The chemical problem here is a helical surface that is greasy and charged at once. The target is a phage head-tail joining protein from an unclassified Bradyrhizobium, and the binder is a nanobody. All the structures and outcomes below come from a model's own judgement of the interface; none has been measured, and whether any design really binds is unknown.

Target sequence: MWTKSDLDKLDAAIATGASSVQFGSGDNAHRTEFRSLEQMLTIRRLIIADVYGTTSPVTYVSHTRD

Starting nanobody: QVQLVESGGGLVQPRGSLRLSCAASGFLSNIDSVSWYRQAPGKEREMVSTILIRNGVTNYSDSVKGRFTISRDNAKNTVYLHMNSLKPEDTAVYYCNAFYGGEFPWGQGTQVTVSS

Modelled complex:
């Protein structure tokens, strides 16, 4: 399960252009090597879903909604 | 409702500059990033630059780093792509897209043409 700390670590790597991020803590720590910013943003989406919930509260539907 | 509209494209000379705009009619509280992409004829759409909305962090592809700058004007709910030192290989349709917990809406894009 991803945490807010994992999100902060990933965003710091994005800011610096780093391609390696150590996620987790203690015995669950692991390092992930990314090959592209798009890959990092893909994983970031998964982290956001865990940190802020699995489903966005905002629904994008037609301009009319009953 | 929120709509993203690209503008500012045009024909420009090599080594010229251009500013693209990505304007929102309203800013969603859960938009996490805005990215600029480009797609040249016969090529796949590629990411050019990204700004993370919550903290202002930016990133650039290697092909544009040092030449392009992404920025945000919170007062106008607008993200800009400032393009400098333009090259013929920058010719493409440019799109902005928002990352949030649903489908990513794509606009029509704005054409940038750098004459050779």
């Amino acid at each position: 399960m991803w945490t807010k700390s994992d999100l902060d670590k990933l965003d710091a790597a994005i800011a610096t252009g780093a391609s390696s991020v150590q996620f987790g803590s203690g015995d669950n720590a692991h390092r992930t090597e990314f090959r592209s910013l798009e890959q990092m943003l893909t994983i970031r989406r998964l982290i956001i879903a865990d940190v802020y919930g699995t489903t966005s509260p905002v629904t994008y539907v037609s301009h009319t909604r009953d | 409702q929120v709509q993203l509209v690209e503008s500012g494209g045009g024909l420009v000379q090599p080594r010229g500059s251009l500013r693209l705009s990505c304007a929102a009619s309203g800013f969603l509280s859960n938009i996490d990033s805005v990215s600029w992409y480009r797609q040249a004829p016969g090529k796949e759409r590629e990411m050019v630059s990204t700004i993370l909305i919550r903290n202002g962090v930016t990133n650039y592809s290697d092909s544009v780093k040092g030449r392009f700058t992404i920025s945000r004007d919170n007062a106008k709910n607008t993200v800009y792509l400032h393009m400098n030192s333009l090259k013929p290989e920058d010719t493409a349709v440019y799109y902005c897209n928002a990352f949030y917990g649903g489908e990513f809406p794509w606009g029509q894009g704005t054409q940038v043409t750098v004459s050779s």

Residues are numbered straight along each chain as shown, not by an antibody scheme.

The target's site combines leucines, isoleucines and valines (L37, L41, I14, I48, V58, V61) with acids (D11, E38) and arginines (R44, R45). A binder has to cover the greasy part without stranding the charges. In the starting model, the nanobody's CDR2 does most of this work. Its L52 lies against target D11, I14 and R44, V57 covers I14 and A15, N55 hydrogen-bonds to D11, and the side chain of N59 hydrogen-bonds to the backbone of I14. Framework M47 adds contact with L37, E38 and L41, while N30 and D32 in CDR1 reach V58 and I48.

Each step alters the baseline, the best design so far, which at first is the starting nanobody. A change is carried forward only if the prediction improves.

## Step 1: N59Y and Y100M

This step combines N59Y in CDR2 with Y100M in CDR3. Together they are predicted to weaken binding, so the baseline stays as it is. In the baseline, N59 hydrogen-bonds to the backbone of target I14 and rests on L37, while Y100 only grazes R45. The model finds no reliable placement for the variant. A likely factor is that tyrosine is much bulkier than asparagine in a spot already in close contact, but the two changes are not separated.

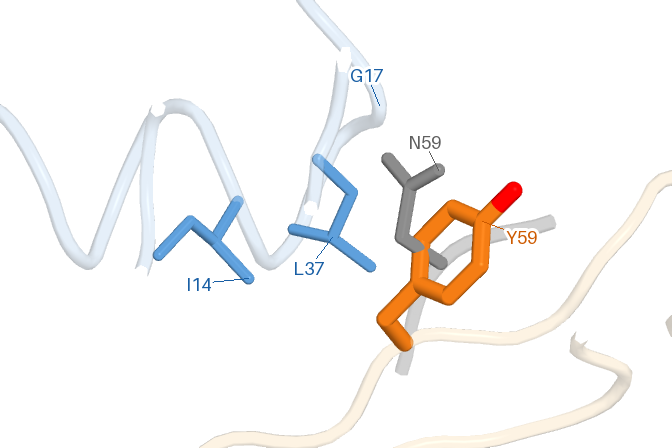
Close-up of N59Y near target I14, G17 and L37, with the old side chain in gray, the new one in orange and the target's residues in blue. In every panel, a dashed line is a polar contact in that particular model; the text goes by what most predictions agree on, which may be fewer bonds.

## Step 2: S35Y and F99Q

Here S35Y, at the end of CDR1, joins F99Q in CDR3. The pair is predicted to weaken binding greatly, and the baseline is kept. Both original residues have only light contact with the target: S35 with L41, and F99 with L41 and R45. The variant's own pose is too uncertain to read. Glutamine gives up the greasy aromatic ring that F99 offers to L41, which may contribute, though S35Y could matter as much.

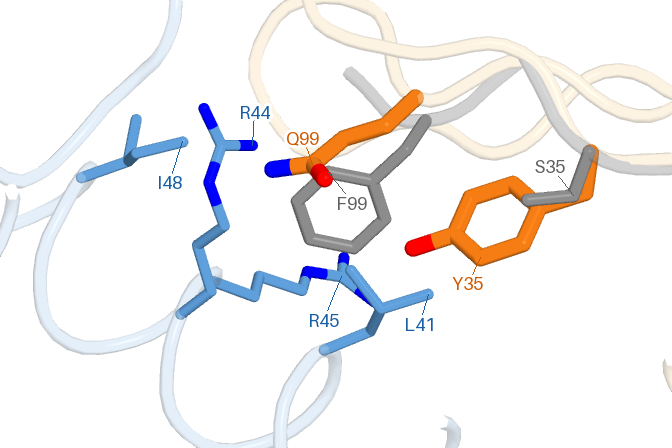
Close-up of S35Y and F99Q, laid onto the earlier design's pose, near target L41, R44, R45 and I48.

## Step 3: L28V and L52I

The changes are L28V in CDR1 and L52I in CDR2. The model predicts that they diminish binding by a wide margin, and they are dropped. L28 has no steady contact with the target, whereas L52 lies against D11, I14 and R44. Isoleucine is as greasy as leucine but branches differently, so shape may be what counts at position 52. That remains a guess, because L28V comes along and the variant has no dependable pose.

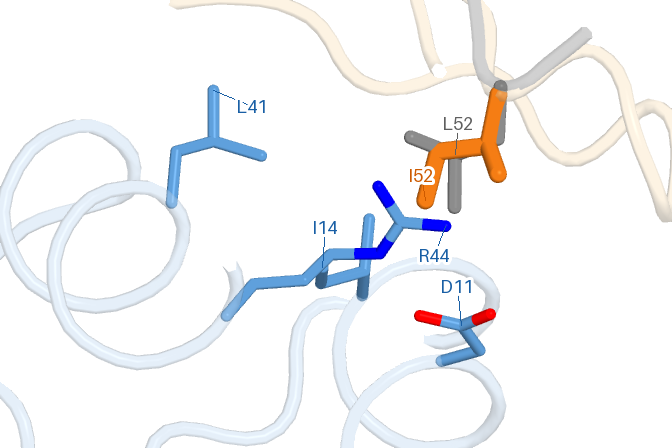
Close-up of L52I, laid onto the earlier design's pose, near target D11, I14, L41 and R44.

## Step 4: S29F

A single change, S29F, puts an aromatic ring in CDR1. It is predicted to strengthen binding greatly and becomes part of the baseline. The contacts do not show why: neither the serine nor the phenylalanine has a steady contact with the target in these models. The nanobody does settle into a shifted pose, in which M47 no longer touches L41. The benefit may therefore come through the new placement rather than from a direct grip by F29.

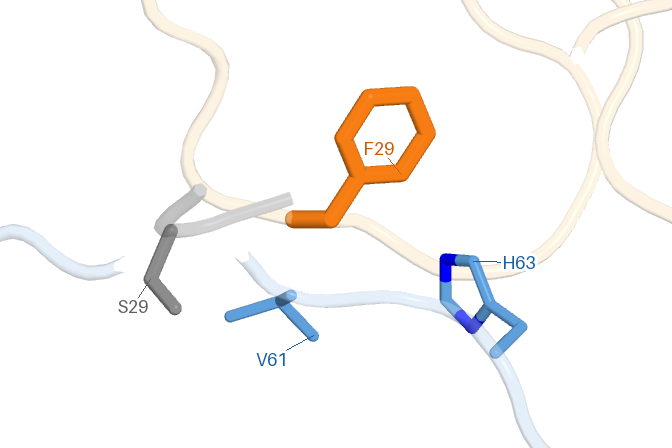
Close-up of S29F near target V61 and H63, with the old binder laid onto the new pose.

## Step 5: F99Y and F104H

Both changes are in CDR3: F99Y and F104H. In combination they are predicted to weaken binding, and the baseline holds. In the shifted pose F99 has a fuller role than at the start, lying against target E38, L41 and T42. As tyrosine it keeps only L41. Residue 104 has no steady contact before or after. The added hydroxyl makes the ring more polar, which may suit this greasy contact less well.

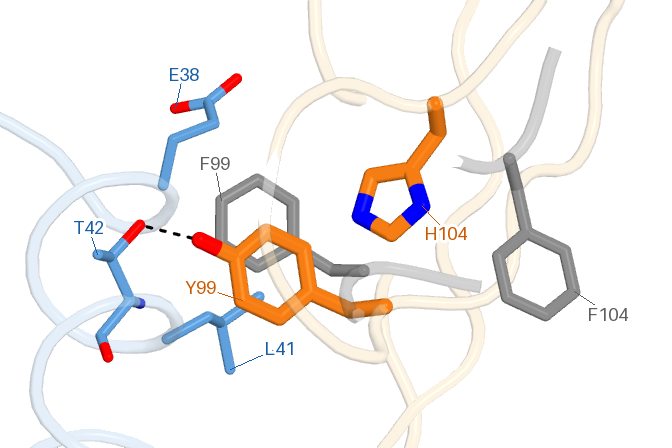
Close-up of F99Y and F104H near target E38, L41 and T42, with the old binder laid onto the new pose.

## Step 6: L52F

This step tests L52F in CDR2 by itself. The change is predicted to diminish binding greatly and is not kept. L52 sits between greasy I14 and the charged pair D11 and R44, and the model cannot place the phenylalanine version with confidence. Phenylalanine is greasy too, so loss of oiliness is not the issue; the larger ring probably fits poorly where leucine fits well.

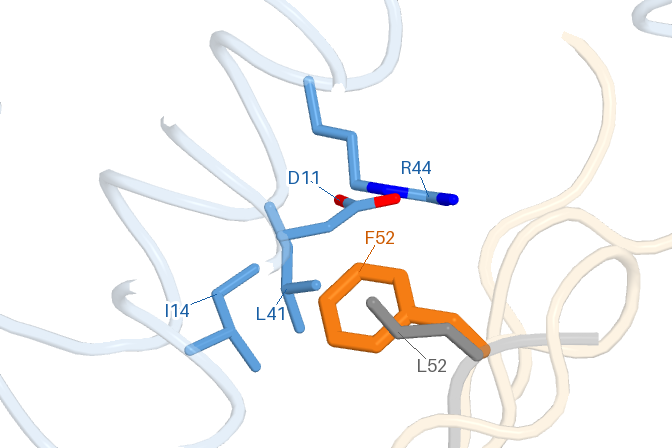
Close-up of L52F, laid onto the earlier design's pose, near target D11, I14, L41 and R44.

## Step 7: N30L and F99Y

N30L in CDR1 is paired with F99Y in CDR3. Binding is predicted to weaken greatly, leaving the baseline unchanged. N30 only brushes target P57, V58 and T59, while F99 is well seated on E38, L41 and T42. With both replaced, no trustworthy pose emerges. The extra polarity at position 99 may again be a cost, but this step cannot tell it apart from the effect of N30L.

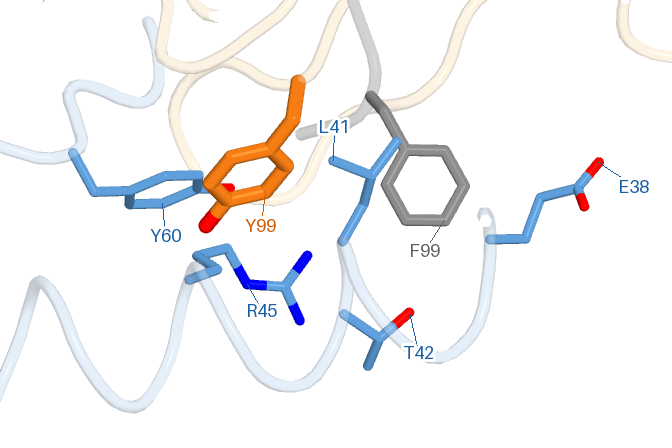
Close-up of F99Y, laid onto the earlier design's pose, near target E38, L41, T42, R45 and Y60.

## Step 8: T58V and F99Y

T58V in CDR2 accompanies F99Y in CDR3. The two are predicted to diminish binding by a large amount, and neither is carried forward. T58 sits at the edge of the interface, in faint contact with target I14 and A15, so it has little to lose. F99 has the firmer hold, on E38, L41 and T42. That makes F99Y the likelier source of trouble, although the uncertain pose of the variant leaves this open.

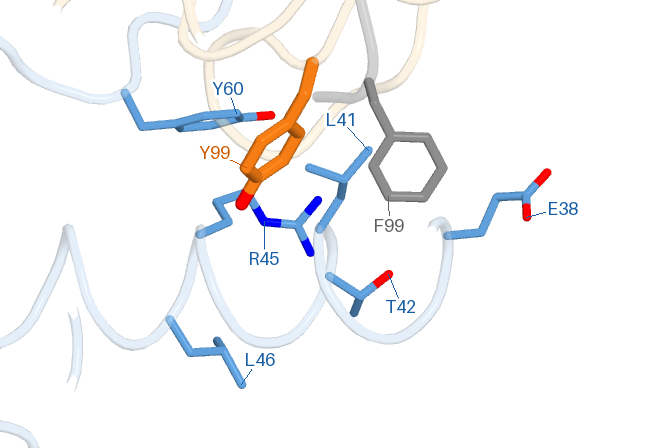
Close-up of F99Y, laid onto the earlier design's pose, near target E38, L41, T42, R45, L46 and Y60.

## Step 9: N30L

N30L is now made alone. It is predicted to weaken binding greatly, and the baseline keeps its asparagine. The leucine does gain a contact, moving from a light touch on P57, V58 and T59 to a place against target Y60. The whole pose shifts as well. Perhaps the greasy side chain finds a partner only by pulling the nanobody away from a better arrangement.

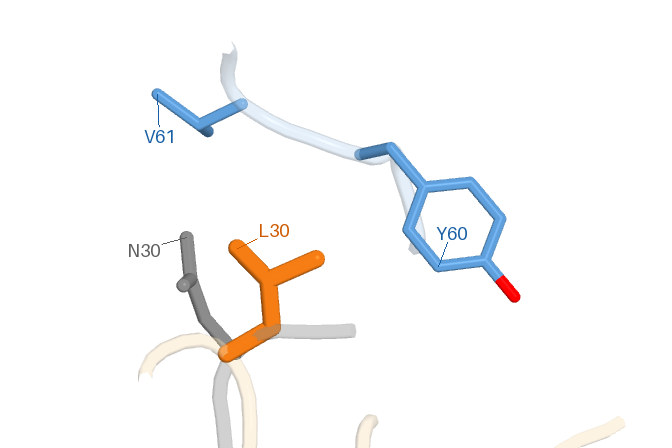
Close-up of N30L near target Y60 and V61, with the old binder laid onto the new pose.

## Step 10: F27Q and L28F

Two neighbours in CDR1 change, F27Q and L28F. Together they are predicted to diminish binding greatly, so both are left out. Neither original residue has a steady contact with the target, and the variant's pose cannot be relied on, so the contacts offer no direct explanation. Swapping a greasy aromatic for polar glutamine may disturb the loop itself, but the step does not show which change is responsible.

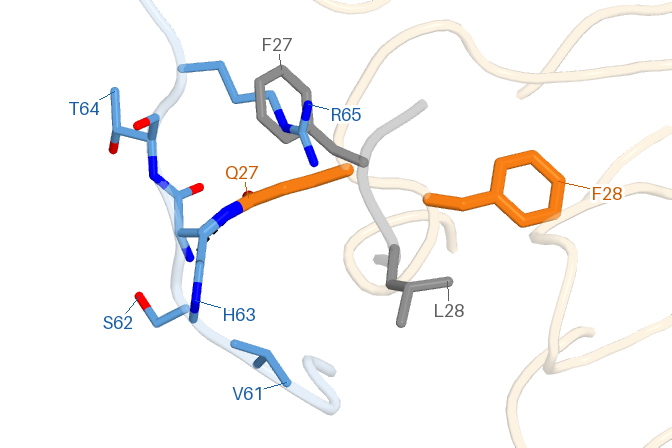
Close-up of F27Q and L28F near target V61, S62, H63, T64 and R65.

## Step 11: F99Y

F99Y is tried without company. By itself it is predicted to weaken binding greatly, and F99 remains in the baseline. The phenylalanine lies against target E38, L41 and T42, and with tyrosine the model no longer commits to a pose. Because nothing else changes, the effect belongs to this one substitution: a more polar ring appears to be a poor exchange at this position.

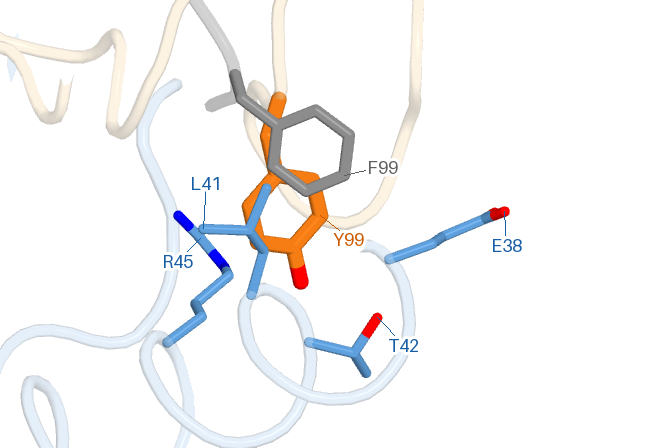
Close-up of F99Y near target E38, L41, T42 and R45.

## Step 12: T58V

T58V, too, is made on its own. It is predicted to weaken binding, and the threonine stays. The contacts look the same either way, with residue 58 lightly touching target I14 and A15. Valine is greasier and close to threonine in size, which might seem to suit those neighbours, yet the prediction falls. Nothing in the contacts accounts for it.

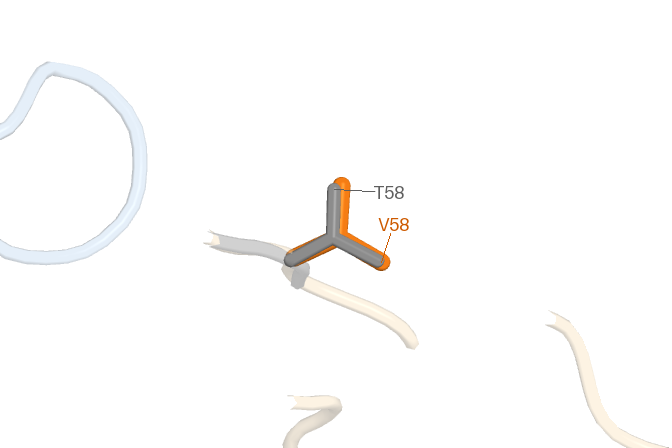
Close-up of T58V, where no target residue is close enough to be drawn.

## Step 13: R54W

The change is R54W in CDR2. It is predicted to diminish binding greatly and is set aside. In the baseline, R54 lies against target Y52, a contact between a long, flexible side chain and an aromatic one. Tryptophan could in principle stack there as well, but the model finds no steady arrangement for it. Its rigid bulk may be harder to accommodate than arginine's flexible chain.

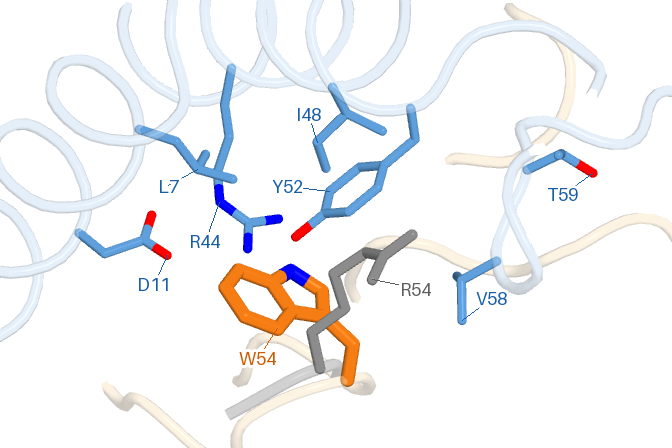
Close-up of R54W, laid onto the earlier design's pose, near target L7, D11, R44, I48, Y52, V58 and T59.

## Step 14: D32G and F99L

D32G in CDR1 is combined with F99L in CDR3. The prediction is a large weakening of binding, and the baseline is retained. D32 hydrogen-bonds to target R44 through its own backbone and rests against I48, while F99 covers E38, L41 and T42. Glycine has no side chain to keep the I48 contact, and leucine has no aromatic ring. Either loss could matter, and the pose is too unsure to choose between them.

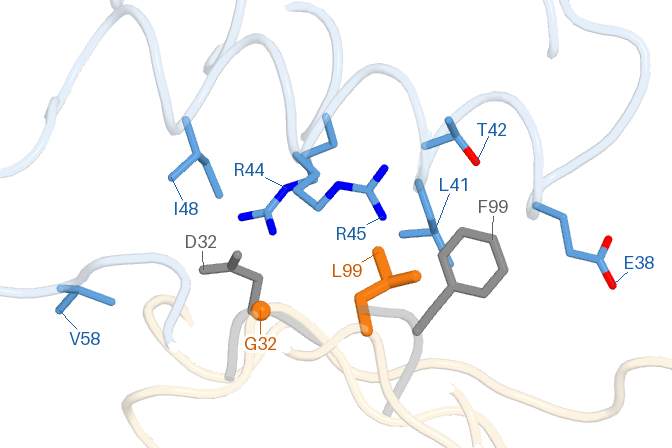
Close-up of D32G and F99L, laid onto the earlier design's pose, near target E38, L41, T42, R44, R45, I48 and V58.

## Step 15: N30L and G102T

N30L returns, this time with G102T in CDR3. The two are predicted to strengthen binding, and both enter the baseline. L30 now lies against target P57, V58 and V61, a greasy match that N30 could not offer, and T102 meets T55, where glycine had no steady contact. The pose shifts: R54 trades Y52 for Y60 and V61, F104 reaches R45, and F99 lets go of E38. N30L fails alone in step 9, so the gain depends on its pairing with G102T, which is never tested alone.

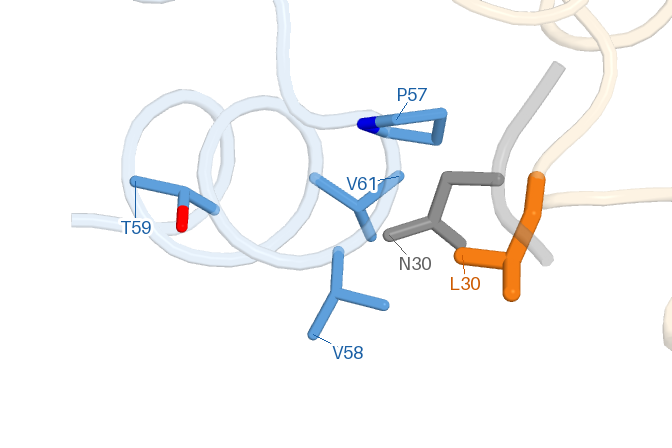
Close-up of N30L near target P57, V58, T59 and V61.

## Step 16: T58V and F104H

T58V also returns, now beside F104H in CDR3. Together they are predicted to boost binding, and both join the baseline. V58 has the same faint contact with target I14 and A15 as the threonine. H104 gives up the contact that F104 had with R45, while D32 gains a salt bridge to that same arginine. Losing the phenylalanine may free R45 to pair with the opposite charge. Since T58V alone weakens the prediction on an earlier baseline, the credit cannot be divided.

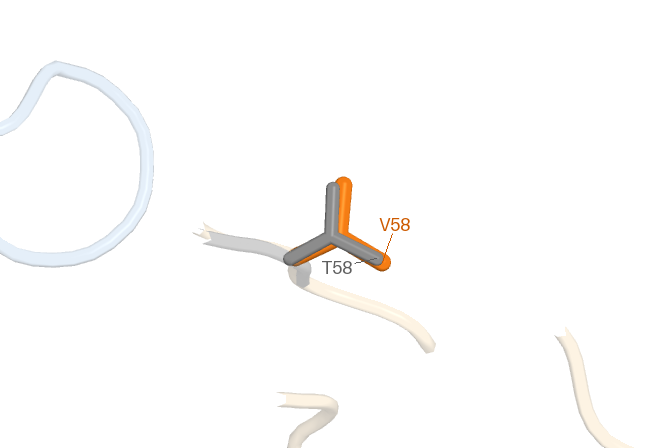
Close-up of T58V, where no target residue is close enough to be drawn.

## Step 17: T50Q and F99E

This step joins T50Q in CDR2 to F99E in CDR3. The result is predicted to weaken binding greatly, and the baseline stands. Both T50 and F99 rest on target L41. The changes put a longer polar side chain and a negative charge beside that greasy residue, a likely mismatch. The model reaches no firm pose, so the share owed to each change is unknown.

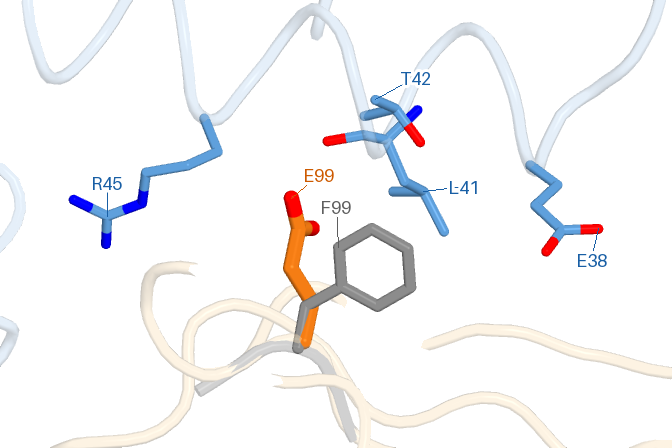
Close-up of F99E, laid onto the earlier design's pose, near target E38, L41, T42 and R45.

## Step 18: L52Y and T102S

L52Y in CDR2 is made together with T102S in CDR3. They are predicted to diminish binding by a large margin, and neither is kept. L52 still lies against target D11, I14 and R44, and T102 against T55. Tyrosine is larger and more polar than leucine, so it probably crowds that site, much as phenylalanine may in step 6. The serine's part cannot be judged, as no dependable pose is found.

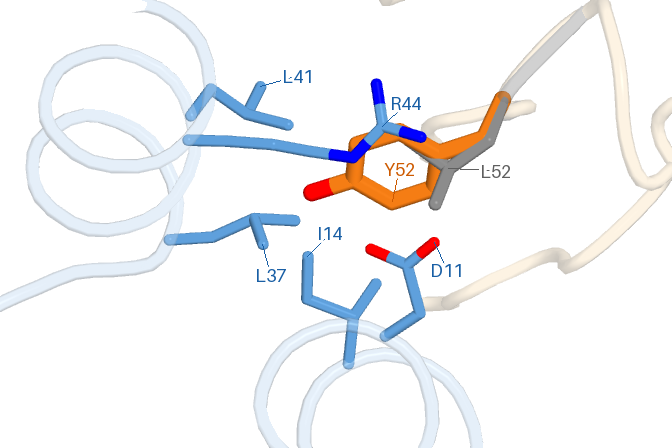
Close-up of L52Y, laid onto the earlier design's pose, near target D11, I14, L37, L41 and R44.

## Step 19: F99Y and T102S

F99Y and T102S, both in CDR3, are combined. They are predicted to weaken binding, and the baseline is unchanged. Y99 keeps target L41 and gains T42, including a hydrogen bond to it. Against that, S102 loses T55 and only skims R45, and the salt bridge between D32 and R45 disappears. Losing that charge pairing may outweigh the new hydrogen bond, though which change breaks it is unclear.

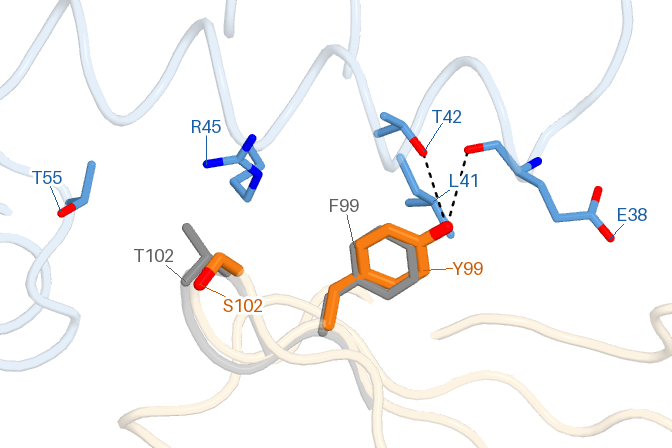
Close-up of F99Y and T102S near target E38, L41, T42, R45 and T55.

## The final design

The best design is the baseline left by step 16. It carries S29F, N30L, T58V, G102T and F104H, and is predicted to bind far more strongly than the starting nanobody.

Final nanobody: QVQLVESGGGLVQPRGSLRLSCAASGFLFLIDSVSWYRQAPGKEREMVSTILIRNGVVNYSDSVKGRFTISRDNAKNTVYLHMNSLKPEDTAVYYCNAFYGTEHPWGQGTQVTVSS

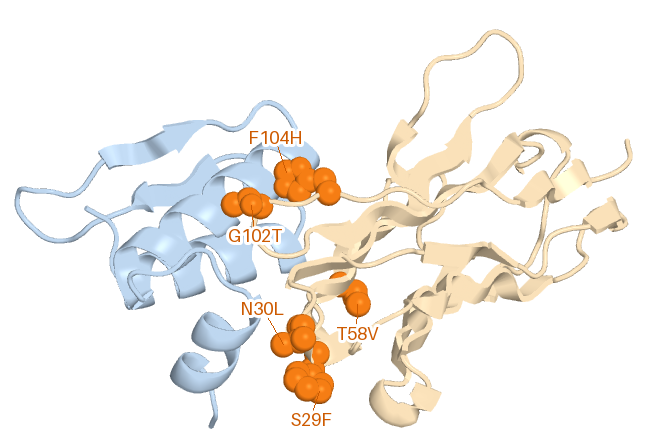
The whole final complex, with the target in pale blue, the binder in pale orange and the side chains that differ from the start as orange spheres.

## What this target wants from a binder

The predictions favor a CDR2 that stays largely as it began. Position 52 wants leucine: isoleucine, phenylalanine and tyrosine all do much worse, and phenylalanine does so on its own. That points to a close fit against target D11, I14 and R44, not just a need for grease. Around it, N55 holds D11, V57 covers I14 and A15, and N59 holds the backbone of I14. N59 is tested only alongside Y100M, so the case for keeping it is softer. Arginine is favored over tryptophan at position 54, where its chain lies along Y60 and V61 in the final model despite the like charge of R45 nearby.

In CDR3, position 99 wants a plain phenylalanine against L41. Tyrosine fails alone and in every combination tried, even when it gains a hydrogen bond; glutamine, leucine and glutamate also fail, though always with a second change. Threonine at 102, touching T55, looks useful, but only in combination.

In CDR1, the model favors greasy side chains facing P57, V58 and V61. Phenylalanine at 29 is the one improvement seen from a single change, and in the final model it reaches V61. Leucine at 30 helps only in the company of G102T. An acid at 32 suits R45, with the caution that its removal is tested only together with F99L.

What to avoid is extra bulk at 52, added polarity or charge at 99, and the assumption that a change behaves the same in every setting. N30L and T58V each weaken the prediction alone, yet each belongs to a later pair that improves it.